# Side-chain replacements in a minibinder against a LysR substrate-binding domain

The target is the LysR substrate-binding domain-containing protein from Acetobacter nitrogenifigens.

Target sequence: MFLTYAHRHVSLRLEDGQFEFLTVASDQAIPVVAPELVVDDIRHDGRSVLASAIAGELTLPYASYGGESFFGLALRRLFDLSPSFRRTTVHENSIAHGLKAICMSGGGVCWLPRSLVAAELASGALVQASTDPRWILDLDIRLYRAAEGGKSAVAASLWDRARRLATR

Starting binder sequence: MLEILVKLISAVIEEVEGGKFDPSPENLNVLKELFSGYIGHDFDKDPSLSPEAKKQAKKILKYIKEHQ

Modelled complex:
């Protein structure tokens, strides 16, 4: 039994019919950046850098999940459906916490779960690089179990409680 | 994500402590598997967690360690 992020348009490589899932919550991956980003010794307002990169006025440093991760696949799809923006990949890490550390140190823009950065957004340690819905990745939070698993009474109680969340 | 996990596991631990389930390692193994990704996590330094969620996460780790 495991809890993970998912997206309805991104296939998880789980064996067919071997797992079932409940959608127990939602989240969003949002573009975040330090409030001031330095590119080529020029200071930029973090809230404006994505618009500048779309306009071709800035090559935006980008911290990537990598192309084979769930987030990397989901973001590639998002970028393909959105306006192009000039970027260069300056760091790669498949783990959101690792990208958050790079983003907070002024390393570039990254897409992070809103729930992971809520405190930094509230304090101003991070800002959104865009609030346009086109740049926001909607996420499901899914609980998975093996189709033949969950024989323990405790596992069944966990699943039943998760099912009540999924129906809310 | 972590707050959902903490909420679900805490509710089930209360049922086990209330005598609803046998606290055998077999019955509790699903809690360990589900929380395994957070065993080394520093909850005190995670600003995404509410104070209550931090308290509950530490209790879950203690419970799992005591019932290995």
């Amino acid at each position: 039994m495991f809890l993970t992020y998912a997206h309805r348009h991104v296939s998880l490589r789980l064996e067919d019919g071997q797992f079932e899932f409940l959608t127990v919550a939602s989240d969003q991956a949002i573009p975040v950046v330090a409030p001031e980003l330095v590119v080529d010794d020029i200071r930029h307002d973090g809230r404006s850098v994505l618009a500048s990169a779309i306009a071709g006025e800035l090559t935006l440093p980008y911290a990537s999940y990598g192309g084979e991760s769930f987030f990397g696949l989901a973001l590639r799809r998002l970028f393909d459906l959105s306006p192009s923006f000039r970027r260069t990949t300056v760091h790669e890490n498949s783990i959101a916490h690792g990208l958050k550390a790079i983003c907070m140190s002024g390393g570039g823009v990254c897409w992070l779960p809103r729930s992971l950065v809520a405190a930094e957004l509230a304090s101003g340690a991070l800002v959104q690089a865009s609030t346009d819905p086109r740049w926001i990745l909607d996420l499901d939070i899914r609980l998975y179990r093996a189709a033949e698993g969950g024989k323990s009474a405790v596992a069944a109680s966990l699943w039943d409680r998760a099912r009540r969340l999924a129906t809310r | 994500m972590l707050e959902i996990l903490v909420k679900l596991i805490s509710a089930v631990i209360e049922e086990v402590e209330g005598g609803k389930f046998d606290p055998s390692p077999e019955n509790l193994n699903v809690l360990k598997e589900l929380f395994s990704g957070y065993i080394g996590h520093d909850f005190d330094k995670d600003p995404s967690l509410s104070p209550e969620a931090k308290k509950q996460a530490k209790k879950i780790l203690k419970y799992i360690k005591e019932h290995q």

All structures and binding outcomes here are computed predictions, and none has been tested by experiment.

## The first two binder helices

Trial 1 makes I4Y/I9V. In the binder's first helix, Ile4 rests against target Ala25 and Ile141, while Ile9 grazes target Leu158. Carrying this pair, the binder is predicted to interact far more weakly than the starting design, which remains the incumbent. No reliable pose emerges to explain why, though tyrosine may be too bulky here.

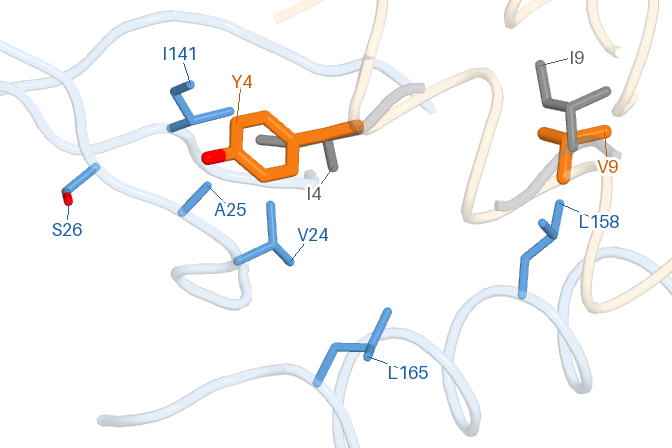
I4Y/I9V near target Ala25, Ile141 and Leu158, with old side chains gray, new ones orange and target residues blue. The close-ups each come from a single predicted structure, whose polar contacts are dashed; the text goes by what most predictions agree on, which may be fewer bonds.

Trial 2 makes F21V/L34F. The binder's loop residue Phe21 covers target Ala153, Val154 and Ser157, and Leu34, in its second helix, meets target Met1, Phe2 and Leu158. The pair leaves a weaker predicted binder. Val21 loses target Ser157, while Phe34 trades target Met1 for Leu3 and Leu143. Shrinking the loop side chain may cost more than the new packing repays.

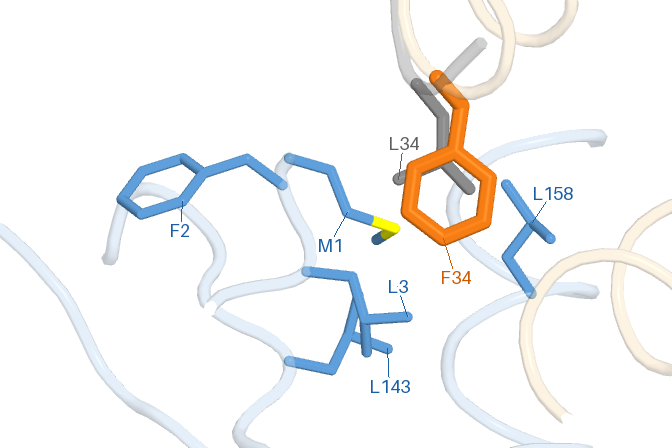
L34F among target Met1, Phe2, Leu3, Leu143 and Leu158.

## The loop at position 48 and the binder's N-terminus

Trial 3 makes H41Y/S48N, both in a binder loop. His41 brushes target His97, and Ser48 lies against target Leu116. Applied to the incumbent, these replacements yield a tighter modelled binder, which becomes the new incumbent. Tyr41 remains a marginal contact, but Asn48 hydrogen-bonds to target Glu120 and the backbone of target Leu116, Ala118 and Ala119. An amide reaches farther than serine's hydroxyl and offers separate donor and acceptor groups. That plausibly helps, although its effect cannot be separated from that of H41Y.

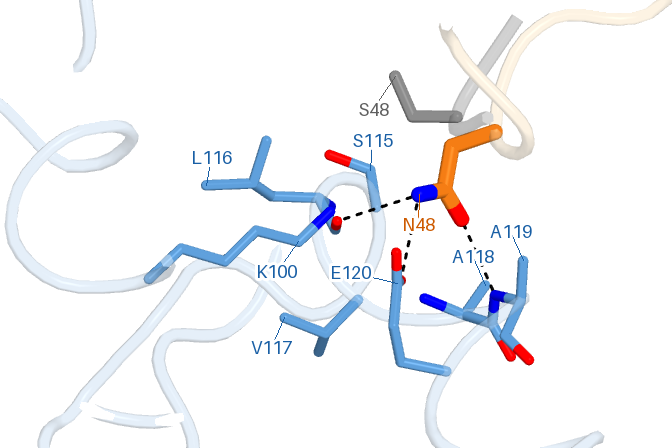
S48N beside target Leu116, Ala118, Ala119 and Glu120.

Trial 4, M1W/N48L, changes that asparagine along with binder Met1, which contacts target Leu3, Thr4 and Tyr5. With this pair, the binder likely ranks far below the incumbent. Its placement on the target is uncertain. Leucine cannot supply the amide's hydrogen bonds, and tryptophan may fit the target strand less readily than flexible methionine.

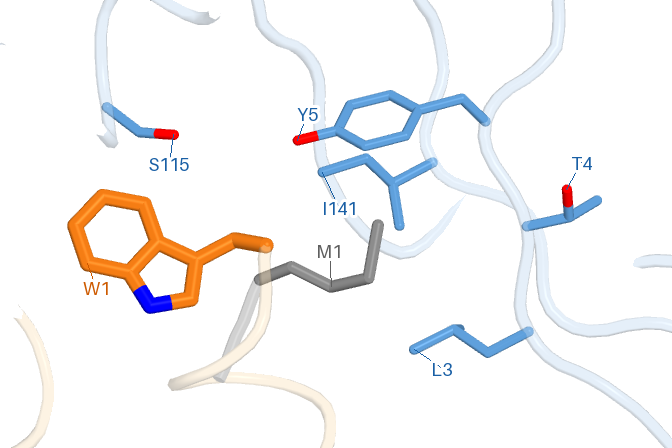
M1W near target Leu3, Thr4, Tyr5 and Ile141.

Trial 5 makes I4A/E33L. Binder Ile4 touches target Ala25 and Ile141, and Glu33, in the second helix, just reaches target Met1. Grafting these onto the incumbent greatly loosens its predicted grip. Ala4 only skims target Ala25, and Leu33 finds no lasting contact. Lost nonpolar packing is a likely contributor; with trial 1, this suggests that position 4 suits a medium-sized side chain.

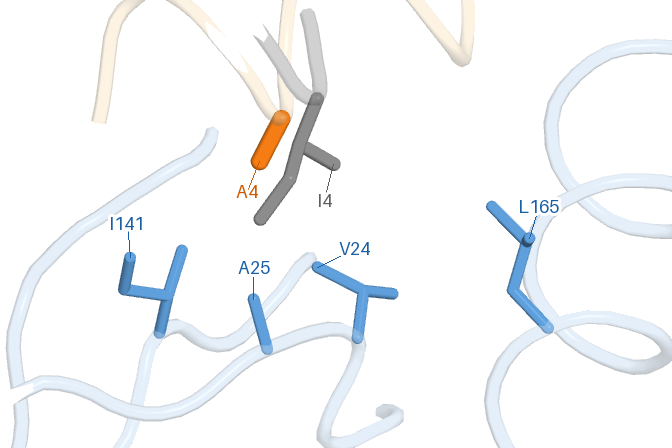
I4A near target Val24, Ala25 and Ile141.

## Along the target helix bearing Val154 and Arg161

Trial 6 makes L31F/A57G. Leu31, in the binder's second helix, touches target Val154, while Ala57, in its third, has no persistent target contact. Carrying both replacements, the binder forms a stronger computed interaction and becomes the incumbent, retaining H41Y/S48N. Phe31 spans target Val154 and Leu158, although binder Ile4 loses target Ile141. The larger ring may cover this hydrophobic patch better, but a contribution from Gly57 cannot be excluded.

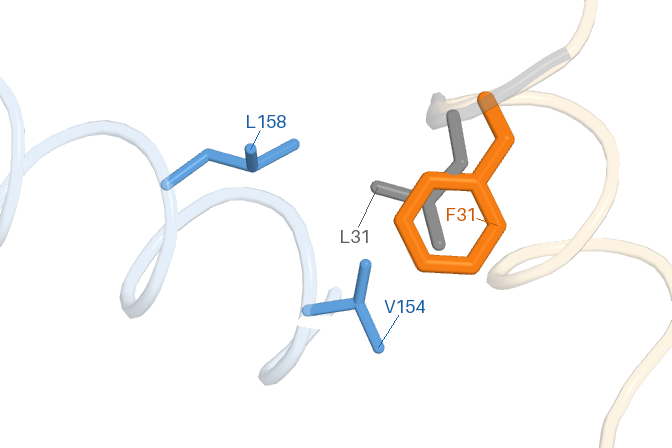
L31F beside target Val154 and Leu158.

Trial 7 makes E15D/F21G. Glu15, in the binder's first helix, hydrogen-bonds to target Ser157 and forms a salt bridge with target Arg161. Binder Phe21 covers target Ala153, Val154 and Ser157. The pair leaves a much weaker predicted binder. Asp15 keeps the salt bridge without the hydrogen bond, and Gly21 has no stable contact. Preserving charge apparently cannot offset the shorter reach and missing ring.

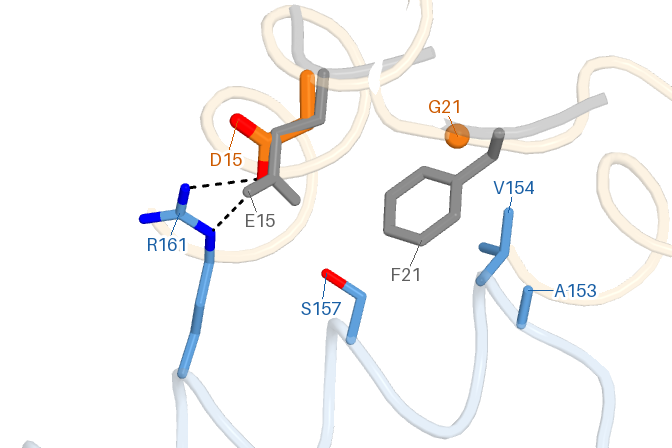
E15D/F21G near target Ala153, Val154, Ser157 and Arg161.

Trial 8, L5F/E15I, changes binder Leu5, which leans on target Leu3, and the glutamate that holds target Ser157 and Arg161. Applied to the incumbent, it yields a far looser modelled binder. Phe5 and Ile15 merely graze target Leu3 and Ser157, respectively, and binder Leu34 loses target Leu158. Isoleucine cannot replace the polar bonds, and poorer packing probably adds to the cost.

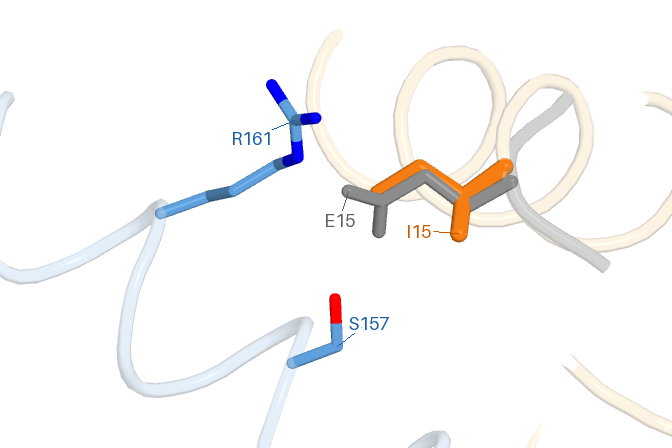
E15I beside target Ser157 and Arg161.

Trial 9, E15Q/E33R, replaces the same glutamate and binder Glu33, which in this incumbent hydrogen-bonds to the backbone of target Met1. With this pair, the binder likely ranks below the incumbent. Gln15 keeps the hydrogen bond to target Ser157 but, being neutral, forms no salt bridge, and Arg33 makes no sustained contact. Read beside trial 7, this suggests that both length and charge matter at position 15.

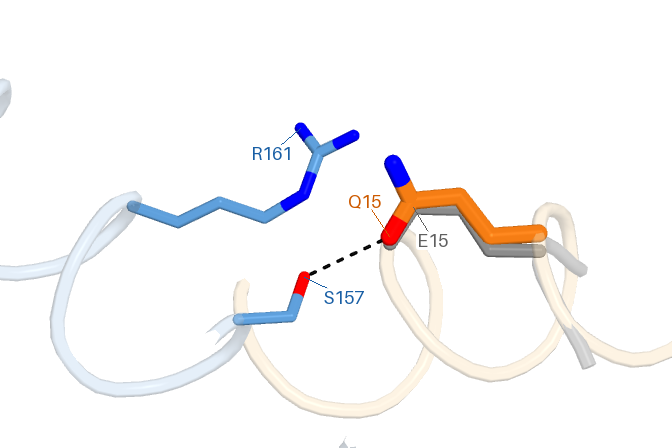
E15Q beside target Ser157 and Arg161.

Trial 10 makes F21L/N27L. Binder Phe21 lies over target Ala153, Val154 and Ser157, while Asn27, in the second helix, hydrogen-bonds to target Ser152 and touches target Val154. Grafting in the leucines sharply loosens the expected grip. Leu21 only brushes target Ser157, and Leu27 retains packing but no hydrogen bond. Binder Val12 and Phe31 also lose target Val154, suggesting that this patch needs shape as well as hydrophobicity.

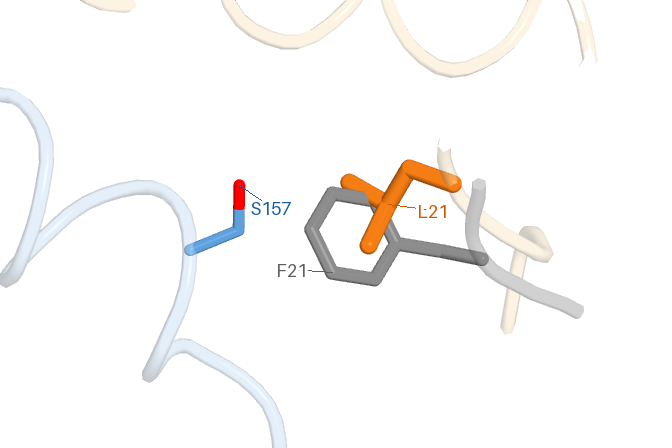
F21L near target Ser157, with the old binder laid onto the new pose.

Trial 11 makes E15K/F31Y. Binder Glu15 pairs with target Ser157 and Arg161, and Phe31 with target Val154 and Leu158. Carrying these replacements, the binder forms a weaker predicted interaction. Lys15 scarcely reaches target Ser157, Tyr31 loses target Leu158, and binder Phe21 loses its packing, though Tyr41 settles against target His97. Charge reversal and disturbed packing probably both contribute.

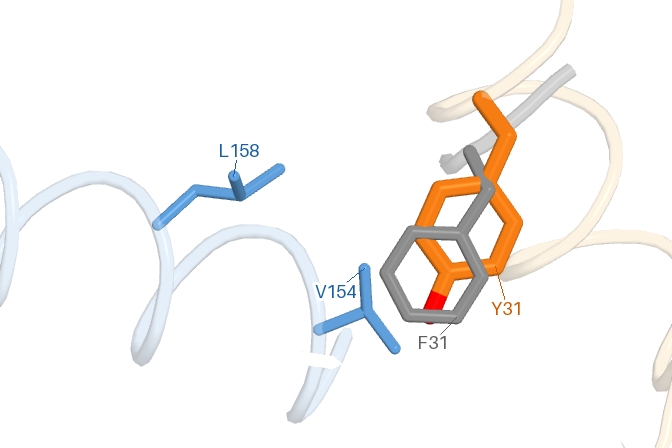
F31Y beside target Val154 and Leu158.

## The polar contacts and their neighbours

Trial 12 makes E15N/N48D, changing the binder's links to target Ser157 and Arg161 and to the target segment from Leu116 to Glu120. The pair leaves a far weaker predicted binder, with no dependable pose. Chemistry suggests that Asn15 lacks both reach and charge, while Asp48 loses the amide donor and may repel target Glu120.

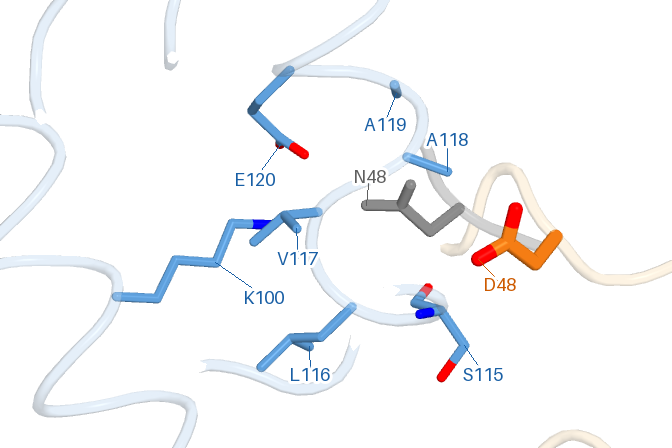
N48D near target Leu116, Ala118, Ala119 and Glu120, with the variant laid onto the earlier design's pose.

Trial 13 makes L8E/N48Y. Leu8, in the binder's first helix, nestles against target Arg161, Ala162 and Leu165, while Asn48 bonds to target Glu120 and the nearby backbone. Applied to the incumbent, the pair yields a much looser computed binder. Glu8 forms a salt bridge with target Arg161 and touches target Leu165, but binder Glu15 loses its hydrogen bond. Tyr48 simply rests on target Lys100 and Glu120. A new salt bridge seems insufficient to repay the lost packing and hydrogen bonds.

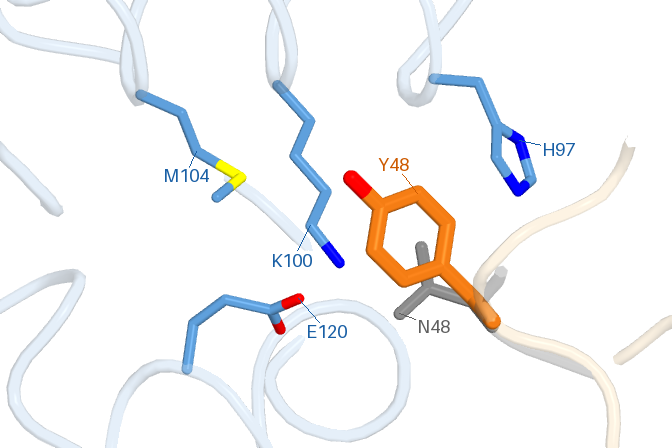
N48Y near target Lys100 and Glu120, with the old binder laid onto the new pose.

Trial 14 makes V12A/E15R. Binder Val12 contacts target Val154, Ser157 and Leu158, a helical turn from where Glu15 holds target Ser157 and Arg161. With this pair, the binder likely ranks far below the incumbent. Ala12 loses target Val154, and Arg15 forfeits both polar bonds and sits near target Arg164. Repulsion between these positive charges may compound the losses.

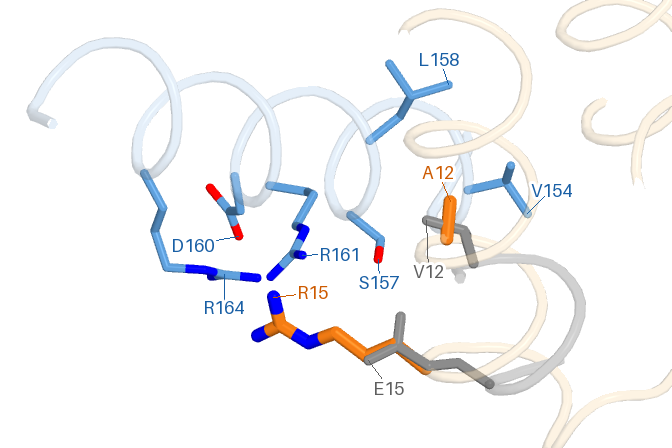
V12A/E15R near target Val154, Ser157, Arg161 and Arg164.

Trial 15 makes V16I/F21E. Val16, in the binder's first helix, lightly touches target Val154, while Phe21 covers that residue and target Ala153 and Ser157. Grafting the pair onto the incumbent loosens its predicted grip. Ile16 now sits against target Val154, but Glu21 retains only target Ala153. The extra carbon probably cannot compensate for exchanging a broad ring for a charged group.

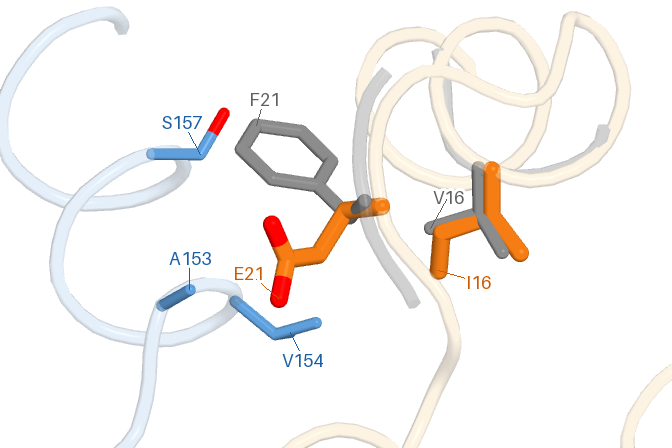
V16I/F21E near target Ala153, Val154 and Ser157.

Trial 16 makes L34P/N48L. Binder Leu34 contacts target Met1, Phe2 and Leu158, and Asn48 bonds to target Glu120 and the adjacent backbone. Carrying both replacements, the binder is expected to interact far more weakly, and it cannot be placed reliably. Proline may disrupt the second helix, while leucine again removes the amide.

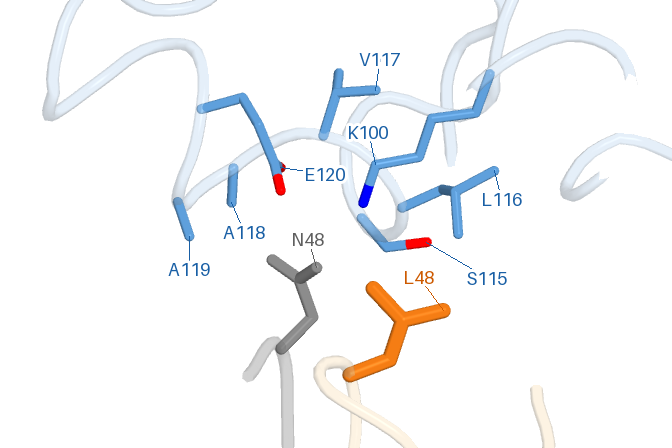
N48L near target Leu116, Ala118, Ala119 and Glu120.

## What this target wants from a binder

The best predicted design comes from trial 6 and carries L31F/H41Y/S48N/A57G, with a confidently modelled interface.

Final sequence: MLEILVKLISAVIEEVEGGKFDPSPENLNVFKELFSGYIGYDFDKDPNLSPEAKKQGKKILKYIKEHQ

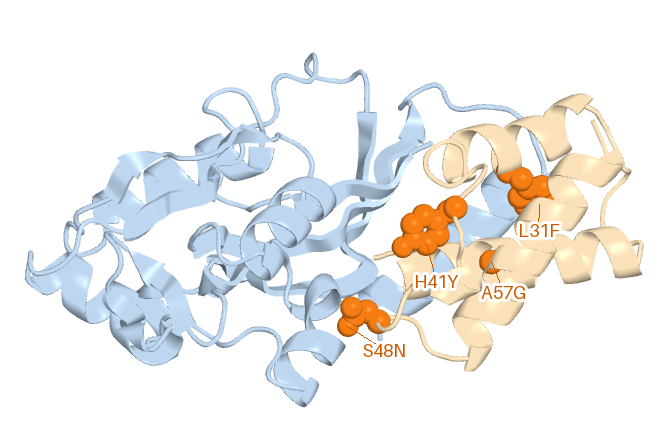
The final complex, with the target pale blue, the binder pale orange and side chains that differ from the start as orange spheres.

The predictions favor hydrophobic cover along the target helix from Ala153 to Leu165, supplied by binder Leu8, Val12, Val30 and Leu34, with phenylalanine at positions 21 and 31. Binder Met1, Ile4 and Leu5 add medium-sized nonpolar side chains against the target's strands.

They also favor specific polar partners: glutamate at binder position 15 for target Ser157 and Arg161, asparagine at 27 for target Ser152, and asparagine at 48 for target Glu120 and the nearby backbone.

They disfavor shortening, neutralizing or reversing the charge of binder Glu15, removing the ring at 21 or the amide at 48, adding aromatic bulk near the N-terminus, and placing charge at 8 or proline at 34. Because every trial changes two residues together, each preference is an inference, best supported at positions 15, 21 and 48, where different replacements agree.